The target is a RidA family protein from Actinomycetes.

Target sequence: MARITKVTNAPAPSGRYSHAIVANGLIFCAGQGSKDPDTWVEAGLDLDEDGTIVGYDIRVQARGCFRNLSSVLASAGAGLDDVVEVNVYLVDMNDFAAMNEVFAEVFPDVQPVRTTIGVAGLPGRNFIEIRAVAVAPKPGEEQR

Starting antibody Fv, with VH and VL each numbered sequentially: VH: EVKLVESGGDLVKPGGSLKLSCAASGFTFSSFRMSWVRQTPDKRLEWVATINSAGDDTYYPDSVKGRFTISRDNAKNTLYLQIDSLKSEDTAIYFCARFNYWSDMVYWGQGTSVTVSS VL: DIVMTQSPATLSVTPGDRVSLSCRASQTIIFFLHWYQQKSHESPRLLIKFASELASGIPSRFSGSGSGSDFTLSINSVEPEDVGVYYCQNDFQNQYTFGGGTKLEIK

In silico complex, binder last:
Amino acid sequence: MARITKVTNAPAPSGRYSHAIVANGLIFCAGQGSKDPDTWVEAGLDLDEDGTIVGYDIRVQARGCFRNLSSVLASAGAGLDDVVEVNVYLVDMNDFAAMNEVFAEVFPDVQPVRTTIGVAGLPGRNFIEIRAVAVAPKPGEEQR
Amino acid sequence: EVKLVESGGDLVKPGGSLKLSCAASGFTFSSFRMSWVRQTPDKRLEWVATINSAGDDTYYPDSVKGRFTISRDNAKNTLYLQIDSLKSEDTAIYFCARFNYWSDMVYWGQGTSVTVSS
Amino acid sequence: DIVMTQSPATLSVTPGDRVSLSCRASQTIIFFLHWYQQKSHESPRLLIKFASELASGIPSRFSGSGSGSDFTLSINSVEPEDVGVYYCQNDFQNQYTFGGGTKLEIK
Repeated sequence: MARITKVTNAPAPSGRYSHAIVANGLIFCAGQGSKDPDTWVEAGLDLDEDGTIVGYDIRVQARGCFRNLSSVLASAGAGLDDVVEVNVYLVDMNDFAAMNEVFAEVFPDVQPVRTTIGVAGLPGRNFIEIRAVAVAPKPGEEQR
Repeated sequence: EVKLVESGGDLVKPGGSLKLSCAASGFTFSSFRMSWVRQTPDKRLEWVATINSAGDDTYYPDSVKGRFTISRDNAKNTLYLQIDSLKSEDTAIYFCARFNYWSDMVYWGQGTSVTVSS
Repeated sequence: DIVMTQSPATLSVTPGDRVSLSCRASQTIIFFLHWYQQKSHESPRLLIKFASELASGIPSRFSGSGSGSDFTLSINSVEPEDVGVYYCQNDFQNQYTFGGGTKLEIK
């Protein structure tokens, strides 16, 4: 079992959890929002002069989630092509079609199993969060 | 105001070495990954190195791997590029850059010129 | 390394023309592709991020499209100030490789 707790180009965990755990040939990734790993600002927000959210672009946020997920997978020697399961959490199910367009861009050939659900809220200023499970590099590769 | 100021470019012979510096100001340097990009005389842009914010992970293209070493001193807000075993194809203007596409925080320095000539 | 290939190498146009510049990656980079403009004697300027998102302060005549390995930068009505070299840059898997550039000229 390998614990991934330091990832280049993904936000540090905001609590006592790992970015990913590698066990039994699988990579279990923590959920990822759209937070920029450098500035810690969520992607795709429309703010007024007072900093109040007046809108958001779910496509931009979804791409941010996958950007962060890709970085976590890279730290475990894997990529988005190795993903076998995805869970998508949306604050507003009206965003489903737009989210699905980004999903198709990320997985044009690999078709992971997926669950999409509506939630009452997500941490920070995120309107989407995504977690994944991927296949780890085969035994005998130089990633151990 | 973000500023990136490169220095250390020179005329050198093949096989020689140089150390380039980039002084950063106007942002929290230690929070950002940093990169070096060069522009050759034919106007091609070539990424040559990236270092994470902490300075403990580095990335290079195959063309310079083993010859170039990126480093940083976060206490001095300074980025470095050590260039060893210089070749004529290393002749270029070398830019210090910060690539953060999430918030349109992409900044380039003015460049420092390296010429490798026998 | 992921290789970025741009075409054409040079594009000669008349102001008002609609133009398209191609960038292709040697493997899928999904949407981790950015476009830069470099005018004579200037540092590169970000135009498009993540294949299709217009950067701050960039005129709406610029747009980007594509995903996977095939990307296009479009200018719907070229202006004289658009003369320069356009570069695509990969931002996938800790690689930051550039295309060879497309030079845009006025006839």

All structures and outcomes described here are computed predictions, not measurements.

## Design 1: VL I30->L

If VL I30->L is made, predicted binding is far poorer than for the starting sequence, which remains the working design. In CDR-L1, I30 rests against target L80 and V106, whereas the leucine variant cannot be placed reliably. Both side chains are hydrophobic and equal in size, so moving the branch point away from the backbone probably spoils the fit.

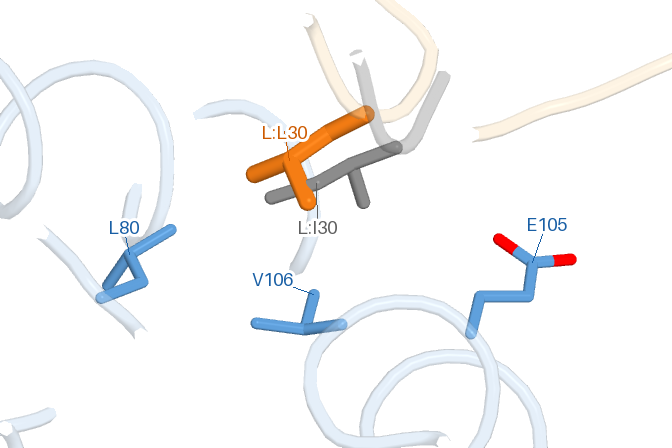
VL I30->L, with the old side chain in gray, the new one in orange and target L80, E105 and V106 in blue. Each close-up shows one of several predicted models, with close polar atoms joined by dashes; some don't hold up in repeat predictions, and the text doesn't count them.

## Design 2: VH R33->K

As long as VH R33->K is included, the binder is expected to underperform the working design. R33 in CDR-H1 hydrogen-bonds to target N9 and forms a salt bridge with target D38, but also lies near the positive target R67. The variant has no dependable modelled complex. Lysine may keep the repulsion while reproducing the compensating contacts less well.

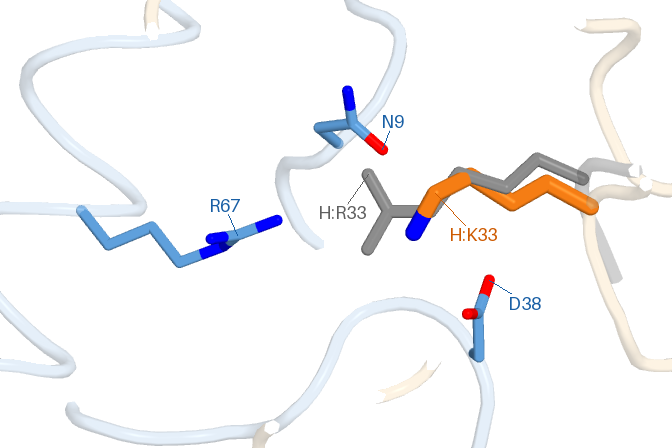
VH R33->K beside target N9, D38 and R67.

## Design 3: VL F50->Y

Taken alone, the VL F50->Y variant is predicted to bind less tightly than the working design. The F50 ring in CDR-L2 lies against target R67. Tyrosine adds only a hydroxyl, which may lack room or a partner here, although the variant's position is too uncertain to show this.

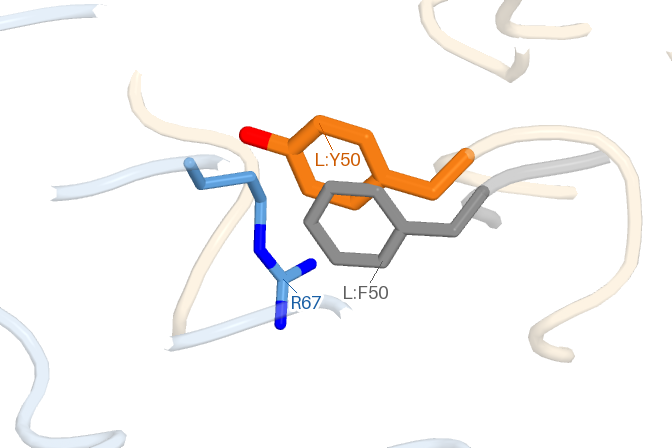
VL F50->Y beside target R67.

## Design 4: VL N94->T

With VL N94->T installed, the Fv is modelled as an inferior binder. N94 in CDR-L3 hydrogen-bonds to target N9, and no clear binding arrangement emerges after the replacement. Threonine is also polar, but its shorter, branched side chain may not reach the same partner.

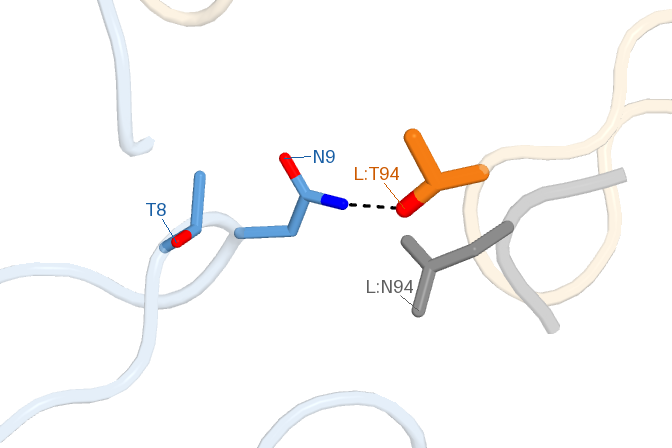
VL N94->T near target T8 and N9.

## Design 5: VH N100->R

If VH N100->R is made, binding is expected to be much poorer. N100 in CDR-H3 hydrogen-bonds to target D36 and D38. A positive charge might seem suited to these acidic residues, yet the arginine variant cannot be positioned with confidence. Its long side chain plausibly overshoots a site that fits a compact amide.

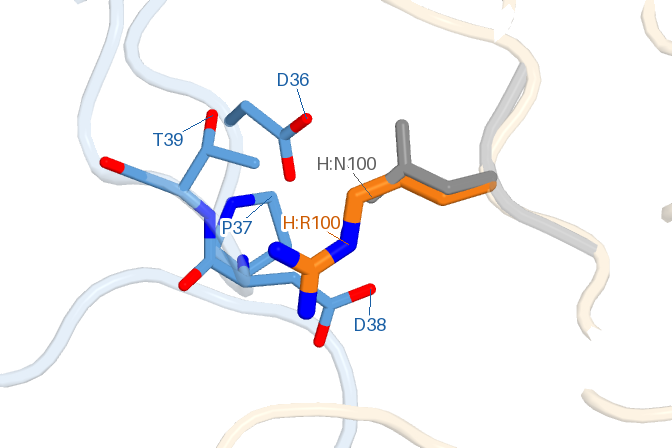
VH N100->R, laid onto the earlier design's pose, with target D36, P37, D38 and T39.

## Design 6: VL I30->V

As long as VL I30->V is included, the binder is predicted to outbind the working design. Valine keeps the packing against target V106 and gives up that against target L80, so the contacts alone do not explain the gain. Unlike leucine, it retains isoleucine's branching at the beta carbon, which suggests that a compact, beta-branched shape suits this position. The replacement is carried forward.

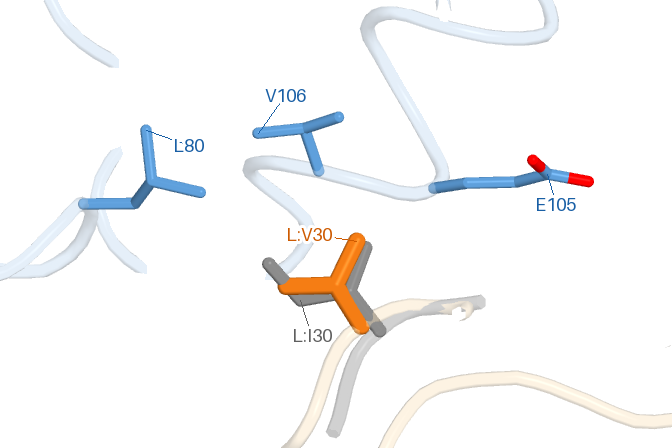
VL I30->V near target L80, E105 and V106.

## Design 7: VH W102->E

Taken alone, VH W102->E is expected to make binding far weaker than in the working design. W102 in CDR-H3 spreads across target loop residues S34 to P37 and A43, and target helix residues G64, R67 and N68. The glutamate variant yields no trustworthy placement. A possible attraction to target K35 or R67 apparently cannot make up for losing the broad aromatic surface.

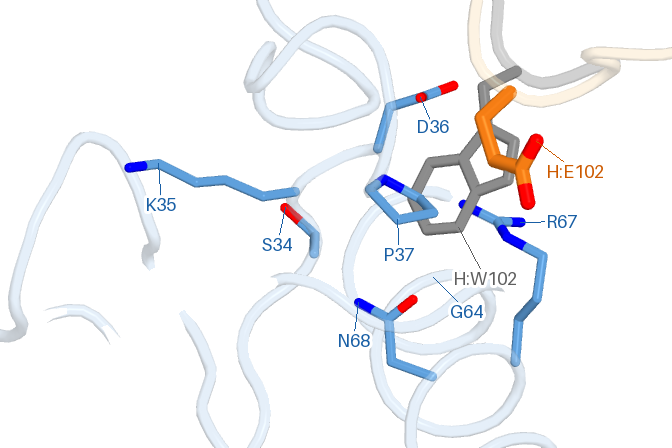
VH W102->E among target S34 to P37, G64, R67 and N68.

## Design 8: VH W102->F

With VH W102->F installed, the Fv is predicted to be a roughly equivalent binder. Phenylalanine retains packing on target S34 to P37, G64 and R67, though not on A43 or N68, and VH N52 loses contact with target T8. A smaller aromatic ring thus seems to supply most of what this site needs. The working design keeps tryptophan.

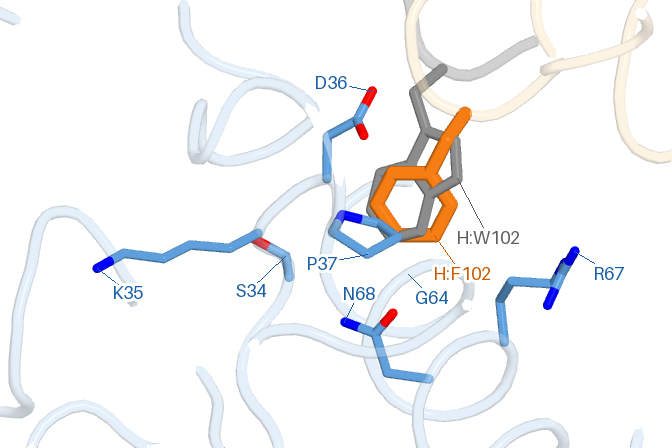
VH W102->F among target S34 to P37, G64, R67 and N68.

## Design 9: VL F31->L

If VL F31->L is made, computed binding is far poorer. In the working design, F31 of CDR-L1 sits against target R63 and V106, while the variant's binding mode is unresolved. Hydrophobicity alone appears insufficient, perhaps because a flat ring covers these helix residues better than a branched chain does.

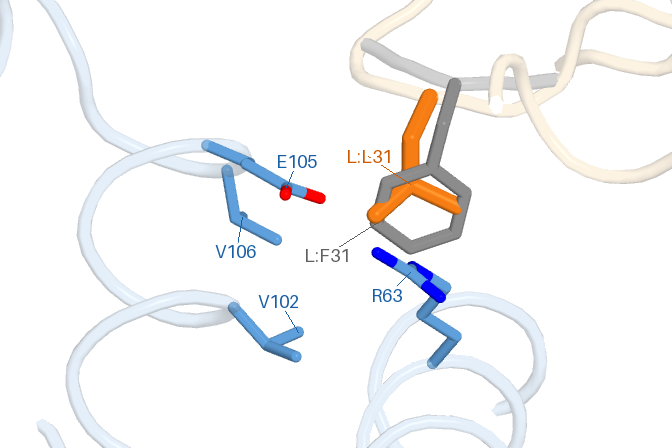
VL F31->L near target R63, V102, E105 and V106.

## Design 10: VH D57->Q

As long as VH D57->Q is included, the binder is expected to fall far short of the working design. Glutamine preserves this CDR-H2 residue's hydrogen bond to target T8, but VH W102 loses its packing on target K35 and N68. Removing a negative charge near target K6 may contribute, although the local contacts do not account for so large a drop.

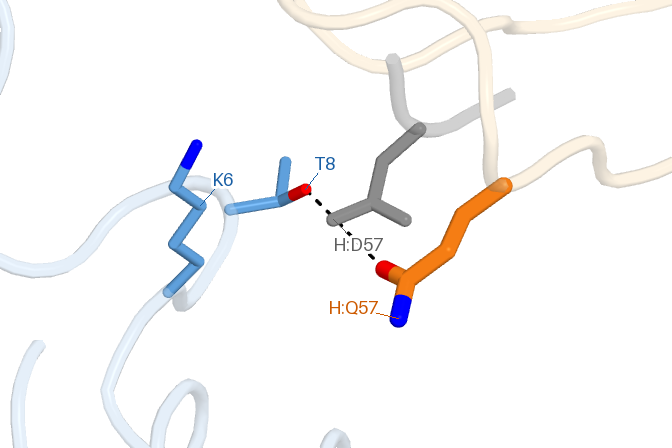
VH D57->Q beside target K6 and T8.

## Design 11: VL D91->W

Taken alone, the VL D91->W variant is predicted to bind much less tightly than the working design. D91 in CDR-L3 forms a salt bridge with target R67, and no reliable complex is obtained with tryptophan. The cause could be the lost charge pairing, the added bulk or both.

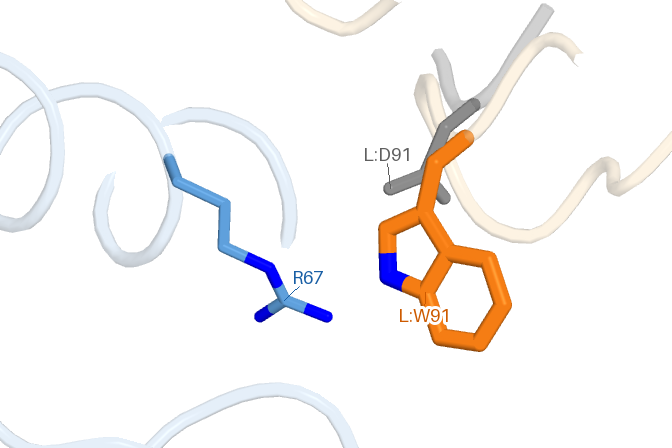
VL D91->W beside target R67.

## Design 12: VH N100->S

With VH N100->S installed, the Fv is modelled as a far inferior binder. Asparagine's hydrogen bonds to target D36 and D38 give way to an uncertain placement. Serine may be too short to span these carboxylates. Together with the arginine result, this suggests that the site needs asparagine's particular length and geometry.

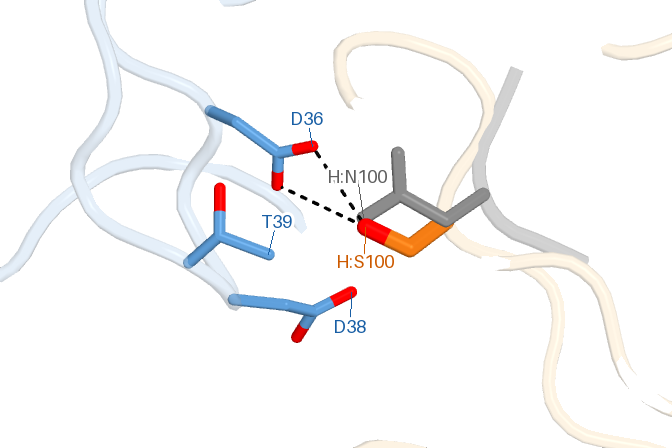
VH N100->S near target D36, D38 and T39.

## Design 13: VL F92->Y

If VL F92->Y is made, binding is predicted to be better. F92 in CDR-L3 only grazes target S70 and L80, whereas tyrosine hydrogen-bonds to the L80 backbone. Neighbouring VL Q93 also gains a hydrogen bond to the backbone of target A78. The added hydroxyl probably anchors a ring that was only loosely engaged. This replacement joins VL I30->V in the working design.

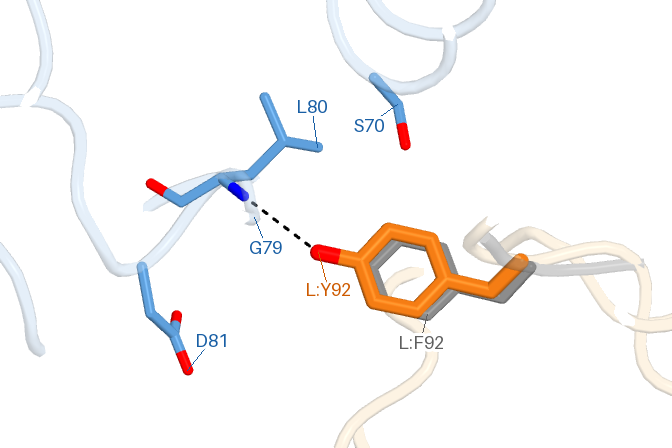
VL F92->Y near target S70, G79, L80 and D81.

## Design 14: VH R33->G

As long as VH R33->G is included, the binder is expected to outbind the working design by a wide margin. In that design, R33 no longer makes its initial bonds to target N9 and D38 but still lies near target R67. Glycine removes this like-charge pairing and only brushes D38. VH N52 gains a hydrogen bond to the target V7 backbone, and VH D56 and D57 pack against target K6, while VL Q93 loses its bond to target A78.

Relief of repulsion and crowding, which lysine would not offer, may let CDR-H2 settle closer. The replacement is carried forward.

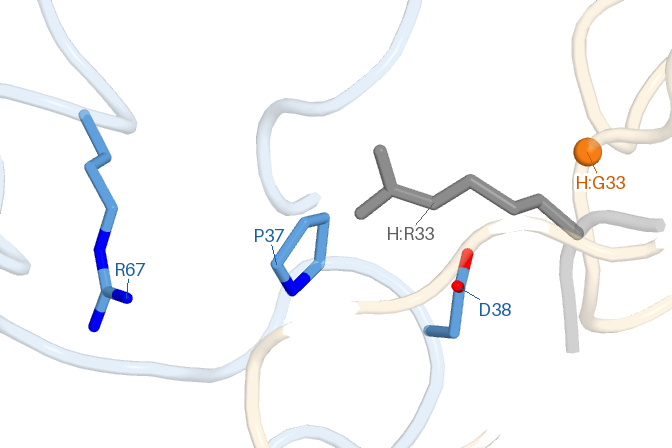
VH R33->G near target P37, D38 and R67.

## Design 15: VL F50->H

Taken alone, VL F50->H is predicted to weaken binding relative to the working design. F50 packs against target R67 and hydrogen-bonds through its backbone to target R63; histidine instead packs against R63 and hydrogen-bonds to R67. VL V30 gains contact with target L80, and VL F31 with target F66 and V106. However, VH N52 loses its bond to target V7, and VH D57 loses both its packing on target K6 and a salt bridge to target R144. As with tyrosine, a more polar ring seems less suitable here.

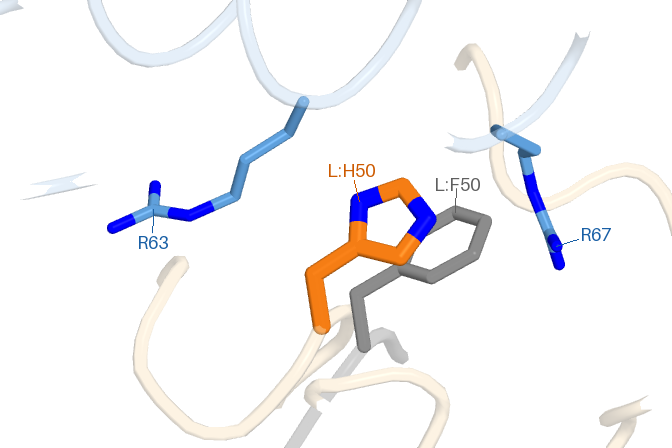
VL F50->H beside target R63 and R67.

## Design 16: VH Y59->L

With VH Y59->L installed, the Fv is expected to be an inferior binder. Y59 in CDR-H2 lies against target T8 and R144, but leucine reaches only T8. The bonds from VH D57 and T58 to target R144 disappear, as does that from VH N52 to target V7. New hydrogen bonds link the VH G33 backbone to target D38 and VH D57 to the target T8 backbone, and VL N94 meets target A74. These gains apparently do not compensate, suggesting that the ring matters for holding R144 against the loop.

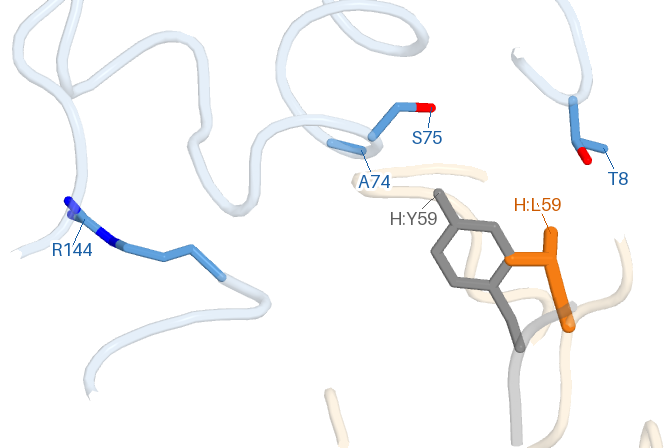
VH Y59->L near target T8, A74, S75 and R144.

## Final design

The best design combines VL I30->V, VL F92->Y and VH R33->G. It has a confidently modelled interface and is predicted to bind far better than the starting Fv.

Final sequence: VH: EVKLVESGGDLVKPGGSLKLSCAASGFTFSSFGMSWVRQTPDKRLEWVATINSAGDDTYYPDSVKGRFTISRDNAKNTLYLQIDSLKSEDTAIYFCARFNYWSDMVYWGQGTSVTVSS VL: DIVMTQSPATLSVTPGDRVSLSCRASQTIVFFLHWYQQKSHESPRLLIKFASELASGIPSRFSGSGSGSDFTLSINSVEPEDVGVYYCQNDYQNQYTFGGGTKLEIK

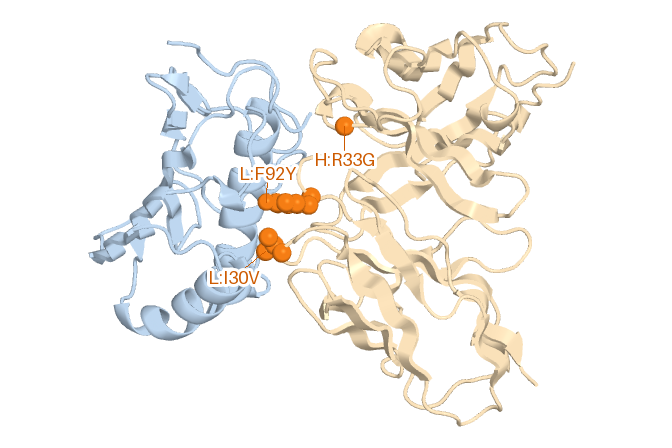
The whole final complex, with the target in pale blue, the binder in pale orange and side chains that differ from the start as orange spheres.

## What the target wants from a binder

Along the target loop from S34 to D38, the predictions favor an aromatic residue at VH 102, either tryptophan or phenylalanine, and asparagine at VH 100. Around target R63 and R67, they favor phenylalanine at VL 31 and VL 50, and glycine over a long, positive side chain at VH 33. Aspartate is preferred to tryptophan at VL 91, although its salt bridge is not evident in the final model.

Elsewhere, they favor a compact valine at VL 30 against target V106 and a tyrosine at VL 92 that can bond to the target L80 backbone. VH D57 and Y59 supply the negative charge and aromatic surface that engage target K6, T8 and R144.

The predictions disfavor exchanging interface rings for leucine or glutamate, adding polarity at VL 50, neutralizing VH D57, and altering the reach of VH N100 or VL N94. Chemical similarity is a weak guide, since even leucine for isoleucine at VL 30 carries a large predicted cost.